The surface this antibody covers is a largely greasy patch, where methionines and aromatic rings from loops and a strand lie beside a short helical stretch and a few charged side chains. It belongs to a NEAT domain-containing protein from Robinsoniella, and the sequence may be just one domain of that protein.

Here is the target: MNRIAKKLFAAGLAGSMTLSMGLTAFAAEQQGPFDAKLYKTGTTTLSMGDGALLDAVYTETSGGIQVTVNVDEGFKAYGMSGSLTKVYMDTDGDGVINKDVNVVADRDGNDKTDALIFTYTGPVSDTENLKIKGDFTISVLNFMPMNSIGDLVIENHAK

And here is the starting binder, an antibody Fv: VH: EVQLVESGGVVVQPGGSLRLSCAASGFTFSDYFMSWVRQAPGKGLEWVSLITPEEDTTYYADSVKGRFTISRDNSKNSLYLQMSSLRAEDTALYYCASDGKIMGGRYFPGMTVWGKGTTVTVSS VL: DIQMTQSPSSLSASVGDRVTITCQASQVIYDVLNWYQQKPGKAPKLLIYDIDSLYTGVPSRFSGSGSGTDFTFTISSLQPEDIATYYCQQMHSFPFTFGPGTKVDIK

Here is the predicted structure of the unmutated complex.
Amino acid sequence: MNRIAKKLFAAGLAGSMTLSMGLTAFAAEQQGPFDAKLYKTGTTTLSMGDGALLDAVYTETSGGIQVTVNVDEGFKAYGMSGSLTKVYMDTDGDGVINKDVNVVADRDGNDKTDALIFTYTGPVSDTENLKIKGDFTISVLNFMPMNSIGDLVIENHAK
Amino acid sequence: EVQLVESGGVVVQPGGSLRLSCAASGFTFSDYFMSWVRQAPGKGLEWVSLITPEEDTTYYADSVKGRFTISRDNSKNSLYLQMSSLRAEDTALYYCASDGKIMGGRYFPGMTVWGKGTTVTVSS
Amino acid sequence: DIQMTQSPSSLSASVGDRVTITCQASQVIYDVLNWYQQKPGKAPKLLIYDIDSLYTGVPSRFSGSGSGTDFTFTISSLQPEDIATYYCQQMHSFPFTFGPGTKVDIK
């Protein structure tokens, strides 16, 4: 049973049919910030796109968690100006990357990615960091796309 | 035949100027980043400068910044290095090299095509 | 600037020996490290890019590994034609610095 399911189960039994209120309470509470890392899939080797990741936060929702990864707009790839322009995530944890939704965000409207924002509905461990497969595209100098598959790891457990 | 041919290396006086050229053939020159790399006699490789495929962005080693200018003409498949305020420590064999490209969402890194080099000697 | 070091500066080995060369960066350089071979009097040749990817046409006895700041180049069975100087190069940030080189000779 993941952390979200345990909280809902414990609260719901005590308060009757309060599941919707419990989810609303969790969805309002932000957790983090946590360190965010990007590894080459199935390895402990950091991927180039890791240099763009600052940290991550999440909030619990009725169907999972909403993840926000903060992204460095000043990121450089190969010493050159780089931006994460397309990111697709395995949003339900089944090992298949959801290519329907580009999760990059530009919250201040300056045409540079400053966050990745997505809802994750897959399993969340009580004891292990959150690890989500993704497909990452960096645009170098605003015209040269570079693509890689990687593991996003949110270090949400103190060790 | 994929080829890079450098020319223009000569003996020059300190403080002098020189323009190196590099002619490319056998590949799509405009798809590549291009670099100059030099090697002083008996020494290792030193990256000098890079220019982007679209001719508009340049990068330099600190040792040459402000004195050297890299340029390219994609219509002529040619790379250039304008050198000025030359010093004795600029004496080297200068290589022209292709320095990776991005194609179809993939990066193909590394200096895959090299010329044979052209020798610049700065001495009085 | 990212400083690159290599060890050893030179070595001699017999044909068939396993040869290992190390390269160390002064800071983390994700997956942008290349290895080049330069034979006497010749231009360098790319052998390995992105730490461990073998360039087209390069014999399988050459390999690379490592992460972070510590990288290794290996010749699994040294051949007479492998007499050369080997350079690592980082492409993480400008300037794209090379290591000082490792000279490999046959005993």

Every structure and outcome that follows comes from a structural model, so treat each as a plausible prediction that no experiment has checked.

We mark the binder's heavy and light chains with H: and L:, and a residue with no prefix belongs to the target. Numbering runs sequentially along each chain, without an antibody numbering scheme. Each mutant is built on the best design so far, which we call the reference, and is compared with it.

## Mutant 1: a lysine in CDR-L1

We begin with L:V32K. In the starting design, L:Val32 rests against the target's Tyr78.

The calculation sees essentially no difference, so the reference stays. The model cannot place this mutant on the target with confidence, which leaves us no contacts to explain why a long, charged side chain ties with valine.

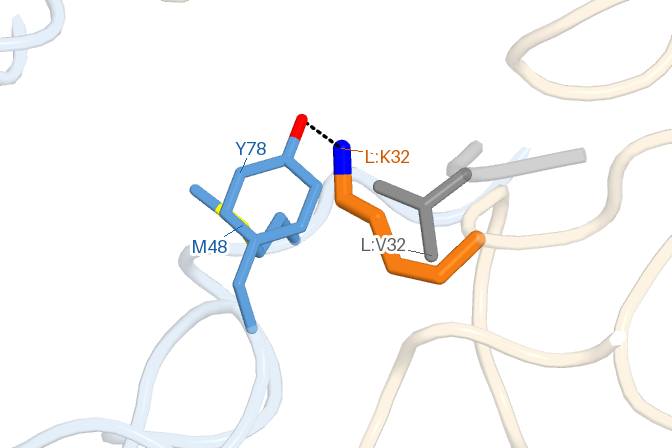
L:V32K near Met48 and Tyr78, with the old side chain in gray, the new one in orange and target residues in blue, as in all the close-ups. In every panel, a dashed line is a polar contact in that particular model; the text follows the consensus of the predictions, so the two can differ.

## Mutant 2: a valine in CDR-L3

L:Phe96 also leans on Tyr78, one aromatic residue against another. The edit L:F96V keeps the position hydrophobic but makes it smaller.

This mutant is a poorer predicted binder, and we drop it. No reliable pose emerges, though a reasonable guess is that valine is too short to reach the tyrosine.

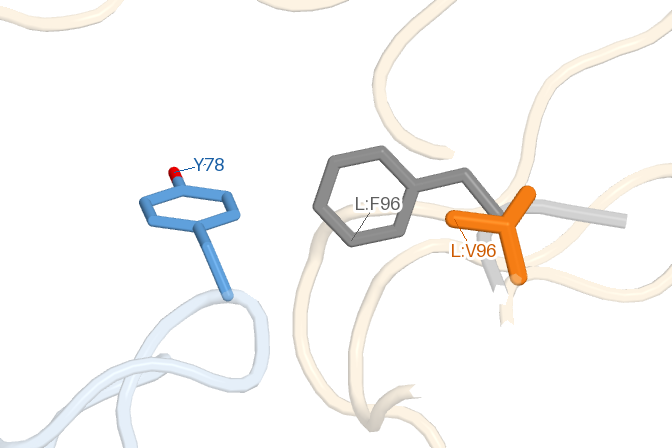
L:F96V, shown with the target's Tyr78.

## Mutant 3: edits in three loops

Now take H:I102E + L:V32L + L:F96S. H:Ile102, in CDR-H3, lies against Met144, while both light-chain residues touch Tyr78.

The combination is disfavored by the calculation, and its placement is uncertain. Glutamate puts a charge beside a methionine, leucine adds bulk, and serine gives up a ring. Any of these might be costly, and we cannot separate them.

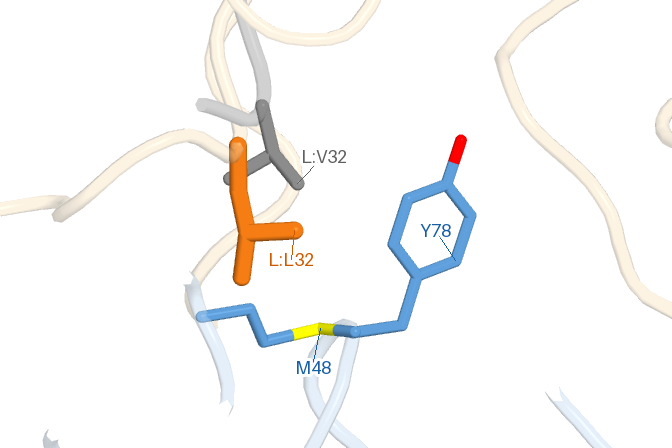
L:V32L, with Met48 and Tyr78 of the target.

## Mutant 4: a valine in CDR-H2

With H:Y59V we turn to Met80, which the original H:Tyr59 packs against.

The result is a predicted loss, so the tyrosine stays. We have no trustworthy pose here either. Methionine generally sits well against an aromatic face, and valine probably offers too little surface to replace one.

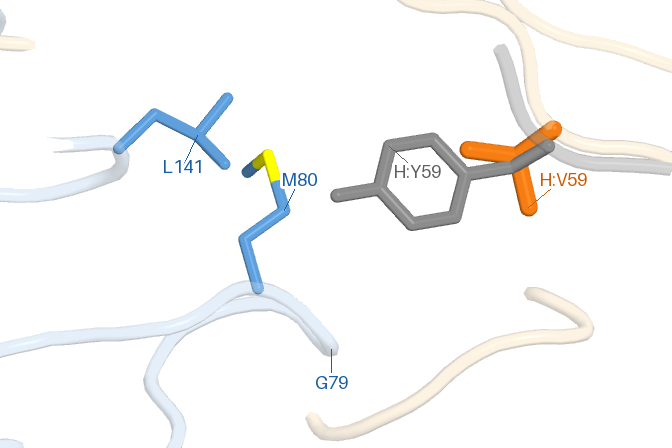
H:Y59V beside the target's Gly79, Met80 and Leu141.

## Mutant 5: three light-chain edits

Next comes L:D31P + L:S93R + L:F96D. L:Asp31 lies against Lys40 and forms a salt bridge with it, L:Ser93 only grazes Gly79, and L:Phe96 contacts Tyr78.

Together these edits are predicted to destabilize the complex, and the model settles on no clear arrangement. Proline cannot make the salt bridge, and aspartate puts a short, charged group where a ring was. Both are suspects, but none of the edits is tested alone.

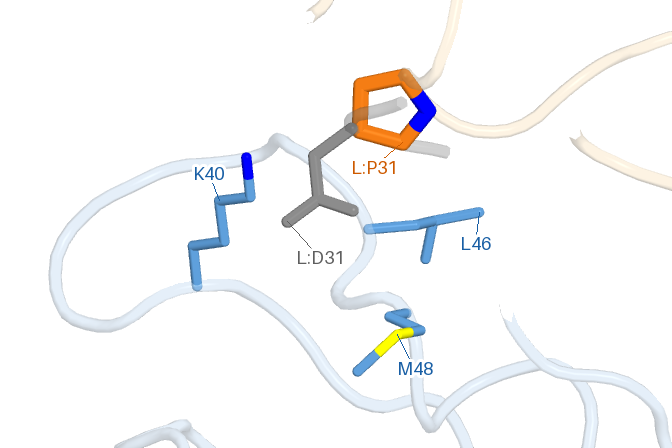
L:D31P, with the target's Lys40, Leu46 and Met48.

## Mutant 6: a proline in CDR-L3

L:F96P replaces the phenylalanine next to Tyr78 with a compact residue that restricts the backbone.

The calculation disfavors it, and we are still working from the starting design. Without a dependable pose we can only infer that proline, like valine, falls short of Tyr78. It may also alter the shape of the loop.

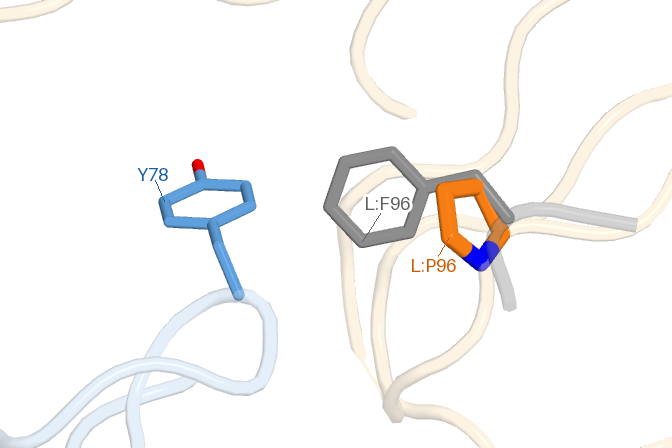
L:F96P laid onto the earlier design's pose, next to Tyr78.

## Mutant 7: an alanine in CDR-L1

We return to the valine that rests on Tyr78, this time with L:V32A, which leaves just a methyl group.

Here the predicted gain is large, and this mutant becomes the reference. L:Ala32 still packs against Tyr78, but look at what happens around it. L:Asp50, in CDR-L2, now hydrogen-bonds to Tyr78, L:Tyr30 gains a hydrogen bond to the backbone of Gly51, and H:Tyr107 reaches Met144. L:Asp31 gives up its packing against Lys40.

The likely reading is that the branched valine crowds this spot, and alanine lets the neighboring loops settle in. Size may not be the whole story, since the longer but flexible lysine was no worse than valine.

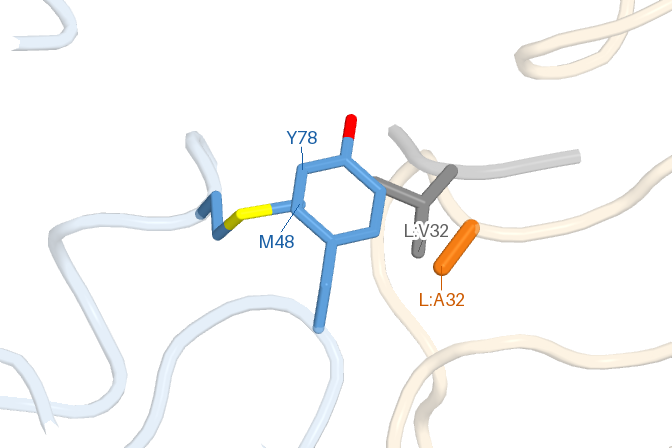
L:V32A, shown with Met48 and Tyr78.

## Mutant 8: leucines and a lysine in the heavy chain

Consider H:T52L + H:Y107L + H:P109K. H:Thr52, in CDR-H2, hardly reaches Leu141. In CDR-H3, H:Tyr107 covers Tyr78 and Met144, and H:Pro109 sits against Tyr78.

We get a poorer predicted binder and set it aside. H:Leu52 finds Met80, H:Leu107 touches Tyr78 and Met146, and H:Lys109 lies along Tyr78. L:Asp31 packs on Lys40 again, but the hydrogen bond from L:Asp50 to Tyr78 disappears. That loss, the missing ring or a charge in greasy surroundings could each contribute.

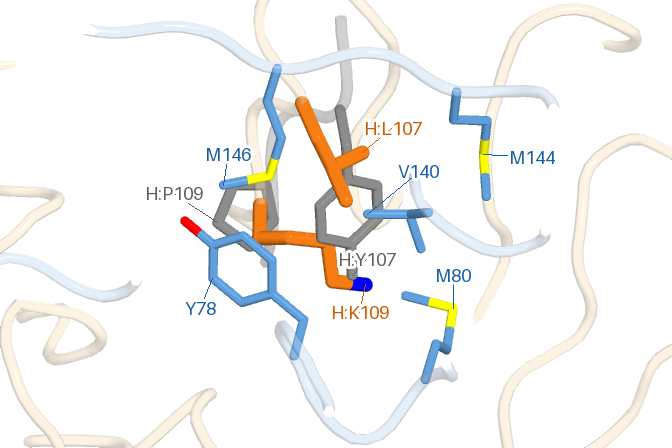
H:Y107L + H:P109K among the target's Tyr78, Met80, Val140, Met144 and Met146.

## Mutant 9: an isoleucine in CDR-H2

H:T52I is a single edit at the threonine that just brushes Leu141.

Predicted binding is about unchanged, and we keep the threonine. The isoleucine does pack against Leu141, a sensible hydrophobic pairing, but apparently this contact adds little. A new contact need not make a better design.

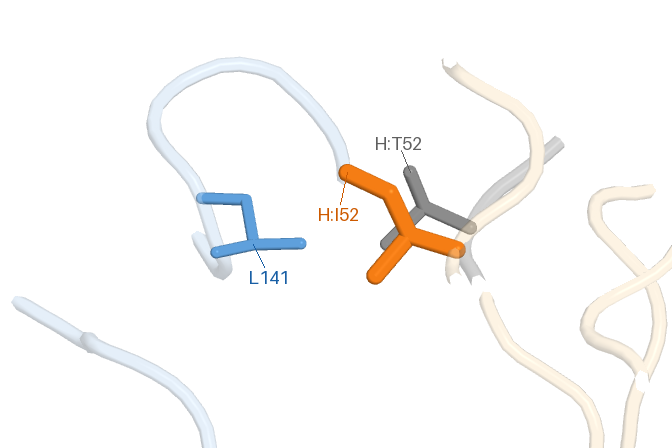
H:T52I and the target's Leu141.

## Mutant 10: edits in CDR-H2 and CDR-H3

Now we have H:T52Q + H:G105S + H:Y107L. H:Thr52 skims Leu141, H:Gly105 skims Met144 and Pro145, and H:Tyr107 presses on Tyr78 and Met144.

This set comes out as a predicted loss. H:Gln52 and H:Ser105 make only glancing contact, while H:Leu107 meets Tyr78, Val140 and Met144. CDR-H3 seems to rearrange: H:Arg106 hydrogen-bonds to Tyr78 and H:Phe108 packs against Tyr78 and Met80, while H:Pro109 and L:Asp50 lose their hold on Tyr78.

Notice that both mutants carrying H:Y107L lose the L:Asp50 hydrogen bond and are disfavored. That points toward keeping the tyrosine, although other edits accompany it each time.

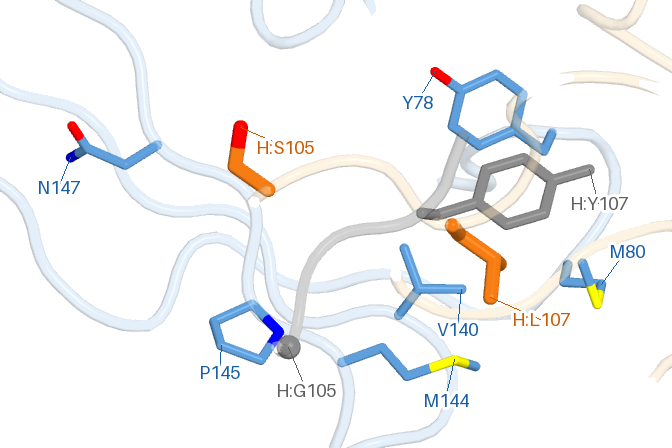
H:G105S + H:Y107L, with Tyr78, Met80, Val140, Met144, Pro145 and Asn147 of the target.

## Mutant 11: an asparagine in CDR-L1

The edit is L:Y30N. L:Tyr30 lies across Leu46, Ser47, Met48, Asp50 and Gly51, and hydrogen-bonds to the target's Asp50 and to the backbone of Gly51.

This is a far poorer predicted binder, with no convincing pose, and the tyrosine stays. Asparagine can form hydrogen bonds too, but it presumably lacks both the reach and the broad ring needed to span this stretch of loop and helix.

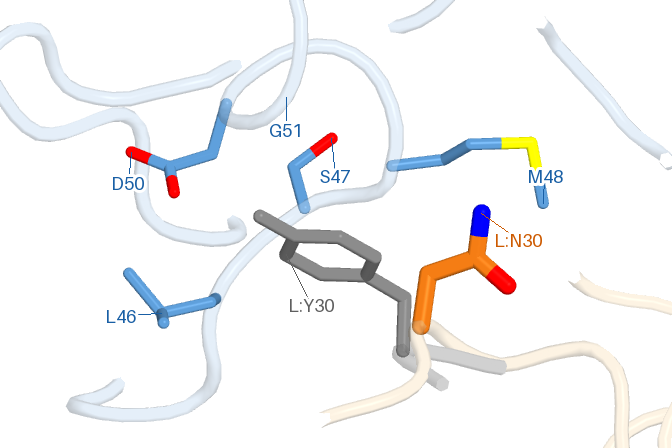
L:Y30N laid onto the earlier design's pose, beside Leu46, Ser47, Met48, Asp50 and Gly51.

## Mutant 12: an arginine in CDR-L3

We revisit the phenylalanine packed against Tyr78 with L:F96R, which introduces a long, positively charged side chain.

The edit is favored by the calculation and joins L:V32A in the reference. L:Arg96 makes a hydrogen bond to the backbone of Tyr78. Reach seems to matter here: valine, proline, serine and aspartate are all short, whereas arginine can deliver a donor to a backbone carbonyl. Bear in mind that the short residues were tried before L:V32A, and that serine and aspartate came with other edits.

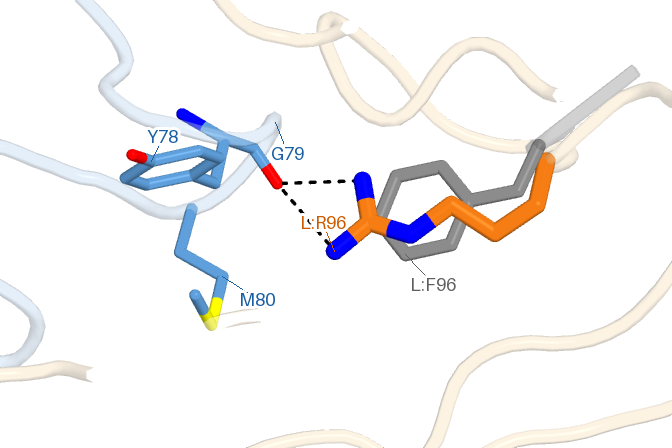
L:F96R, with the target's Tyr78, Gly79 and Met80.

## Mutant 13: edits in both third loops

Here is H:P109F + L:M91L + L:S93E. H:Pro109 rests on Tyr78, L:Met91 has only slight contact with Tyr78 and Gly79, and L:Ser93 is barely within reach of Gly79.

The trio is predicted to stabilize the complex, and we carry all of it forward. H:Phe109 spans Tyr78, Met80 and Met144, L:Leu91 packs against Tyr78, and L:Glu93 still only grazes Gly79. H:Tyr107 leaves Tyr78 and picks up Pro145, while H:Ile102 loses its packing on Met144 and L:Tyr30 its packing on Gly51.

Better filling of the hydrophobic space around Tyr78 is a likely explanation, though we cannot credit any one edit.

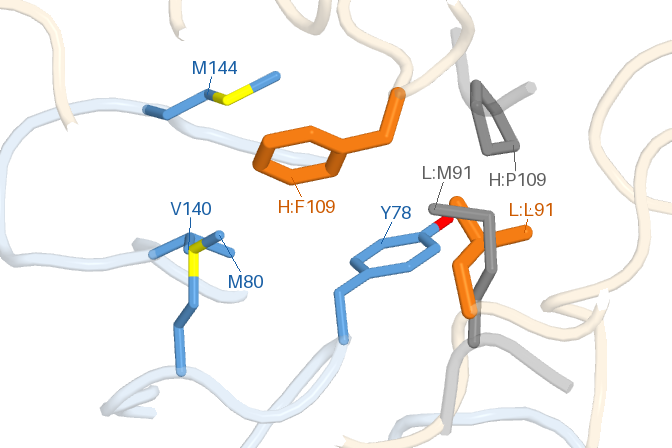
H:P109F + L:M91L among Tyr78, Met80, Val140 and Met144.

## Mutant 14: a valine for a leucine

H:L50V shortens a CDR-H2 side chain that packs against Met80.

The calculation goes against it, so the reference stands. H:Val50 keeps no steady contact with the target. Elsewhere, H:Arg106 gains a hydrogen bond to the backbone of Asn147, and H:Tyr107 slips off Pro145. As at H:Tyr59, valine appears too short to cover Met80.

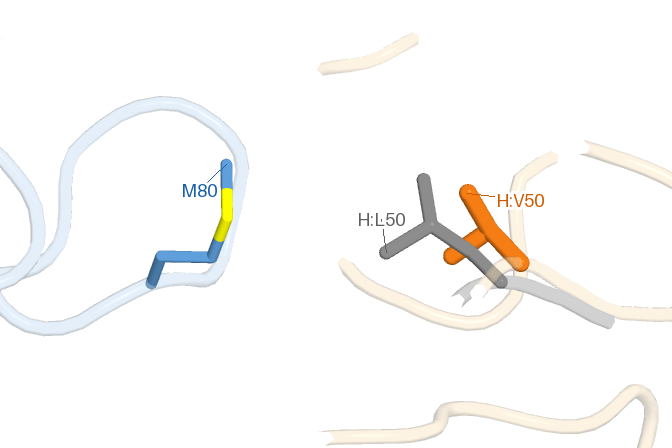
H:L50V next to the target's Met80.

## What this target wants

The best design is mutant 13, which carries H:P109F + L:V32A + L:M91L + L:S93E + L:F96R. It is a far better predicted binder than the start, and the model is confident about its interface.

Its sequence is: VH: EVQLVESGGVVVQPGGSLRLSCAASGFTFSDYFMSWVRQAPGKGLEWVSLITPEEDTTYYADSVKGRFTISRDNSKNSLYLQMSSLRAEDTALYYCASDGKIMGGRYFFGMTVWGKGTTVTVSS VL: DIQMTQSPSSLSASVGDRVTITCQASQVIYDALNWYQQKPGKAPKLLIYDIDSLYTGVPSRFSGSGSGTDFTFTISSLQPEDIATYYCQQLHEFPRTFGPGTKVDIK

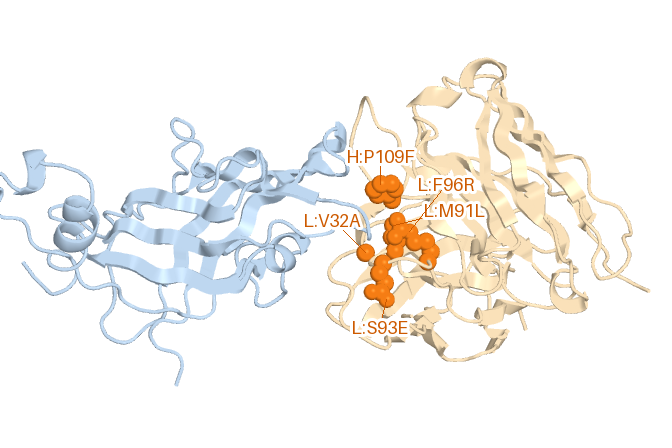
The whole final complex, with the target in pale blue, the binder in pale orange and the side chains that differ from the start as orange spheres.

The predictions favor a binder organized around the loop from Tyr78 to Met80. Around Tyr78 they prefer a small side chain at L:32, a hydrogen-bonding partner in L:Asp50, and a long donor, L:Arg96, for the backbone. Hydrophobic packing from L:Leu91 and H:Phe109 is favored as part of a set, and L:His92 pairs backbone to backbone with Gly79.

Met80 is best covered by large hydrophobic or aromatic side chains, with H:Leu50 and H:Tyr59 joined by H:Phe33, H:Phe109 and L:Phe94. In the model, H:Phe33, H:Ile102 and H:Tyr107 extend that cover over the strand from Phe143 to Met146. On the helical side, the predictions strongly favor tyrosine over asparagine at L:30, and the best design retains the salt bridge from L:Asp31 to Lys40.

What the predictions discourage is shortening the side chains at L:30, L:96, H:50 and H:59, and, less certainly, giving up the ring at H:107. Extra packing at H:52 brings no predicted benefit. The pattern they favor is to leave room at L:32 and keep enough reach at the other positions that carry the interface.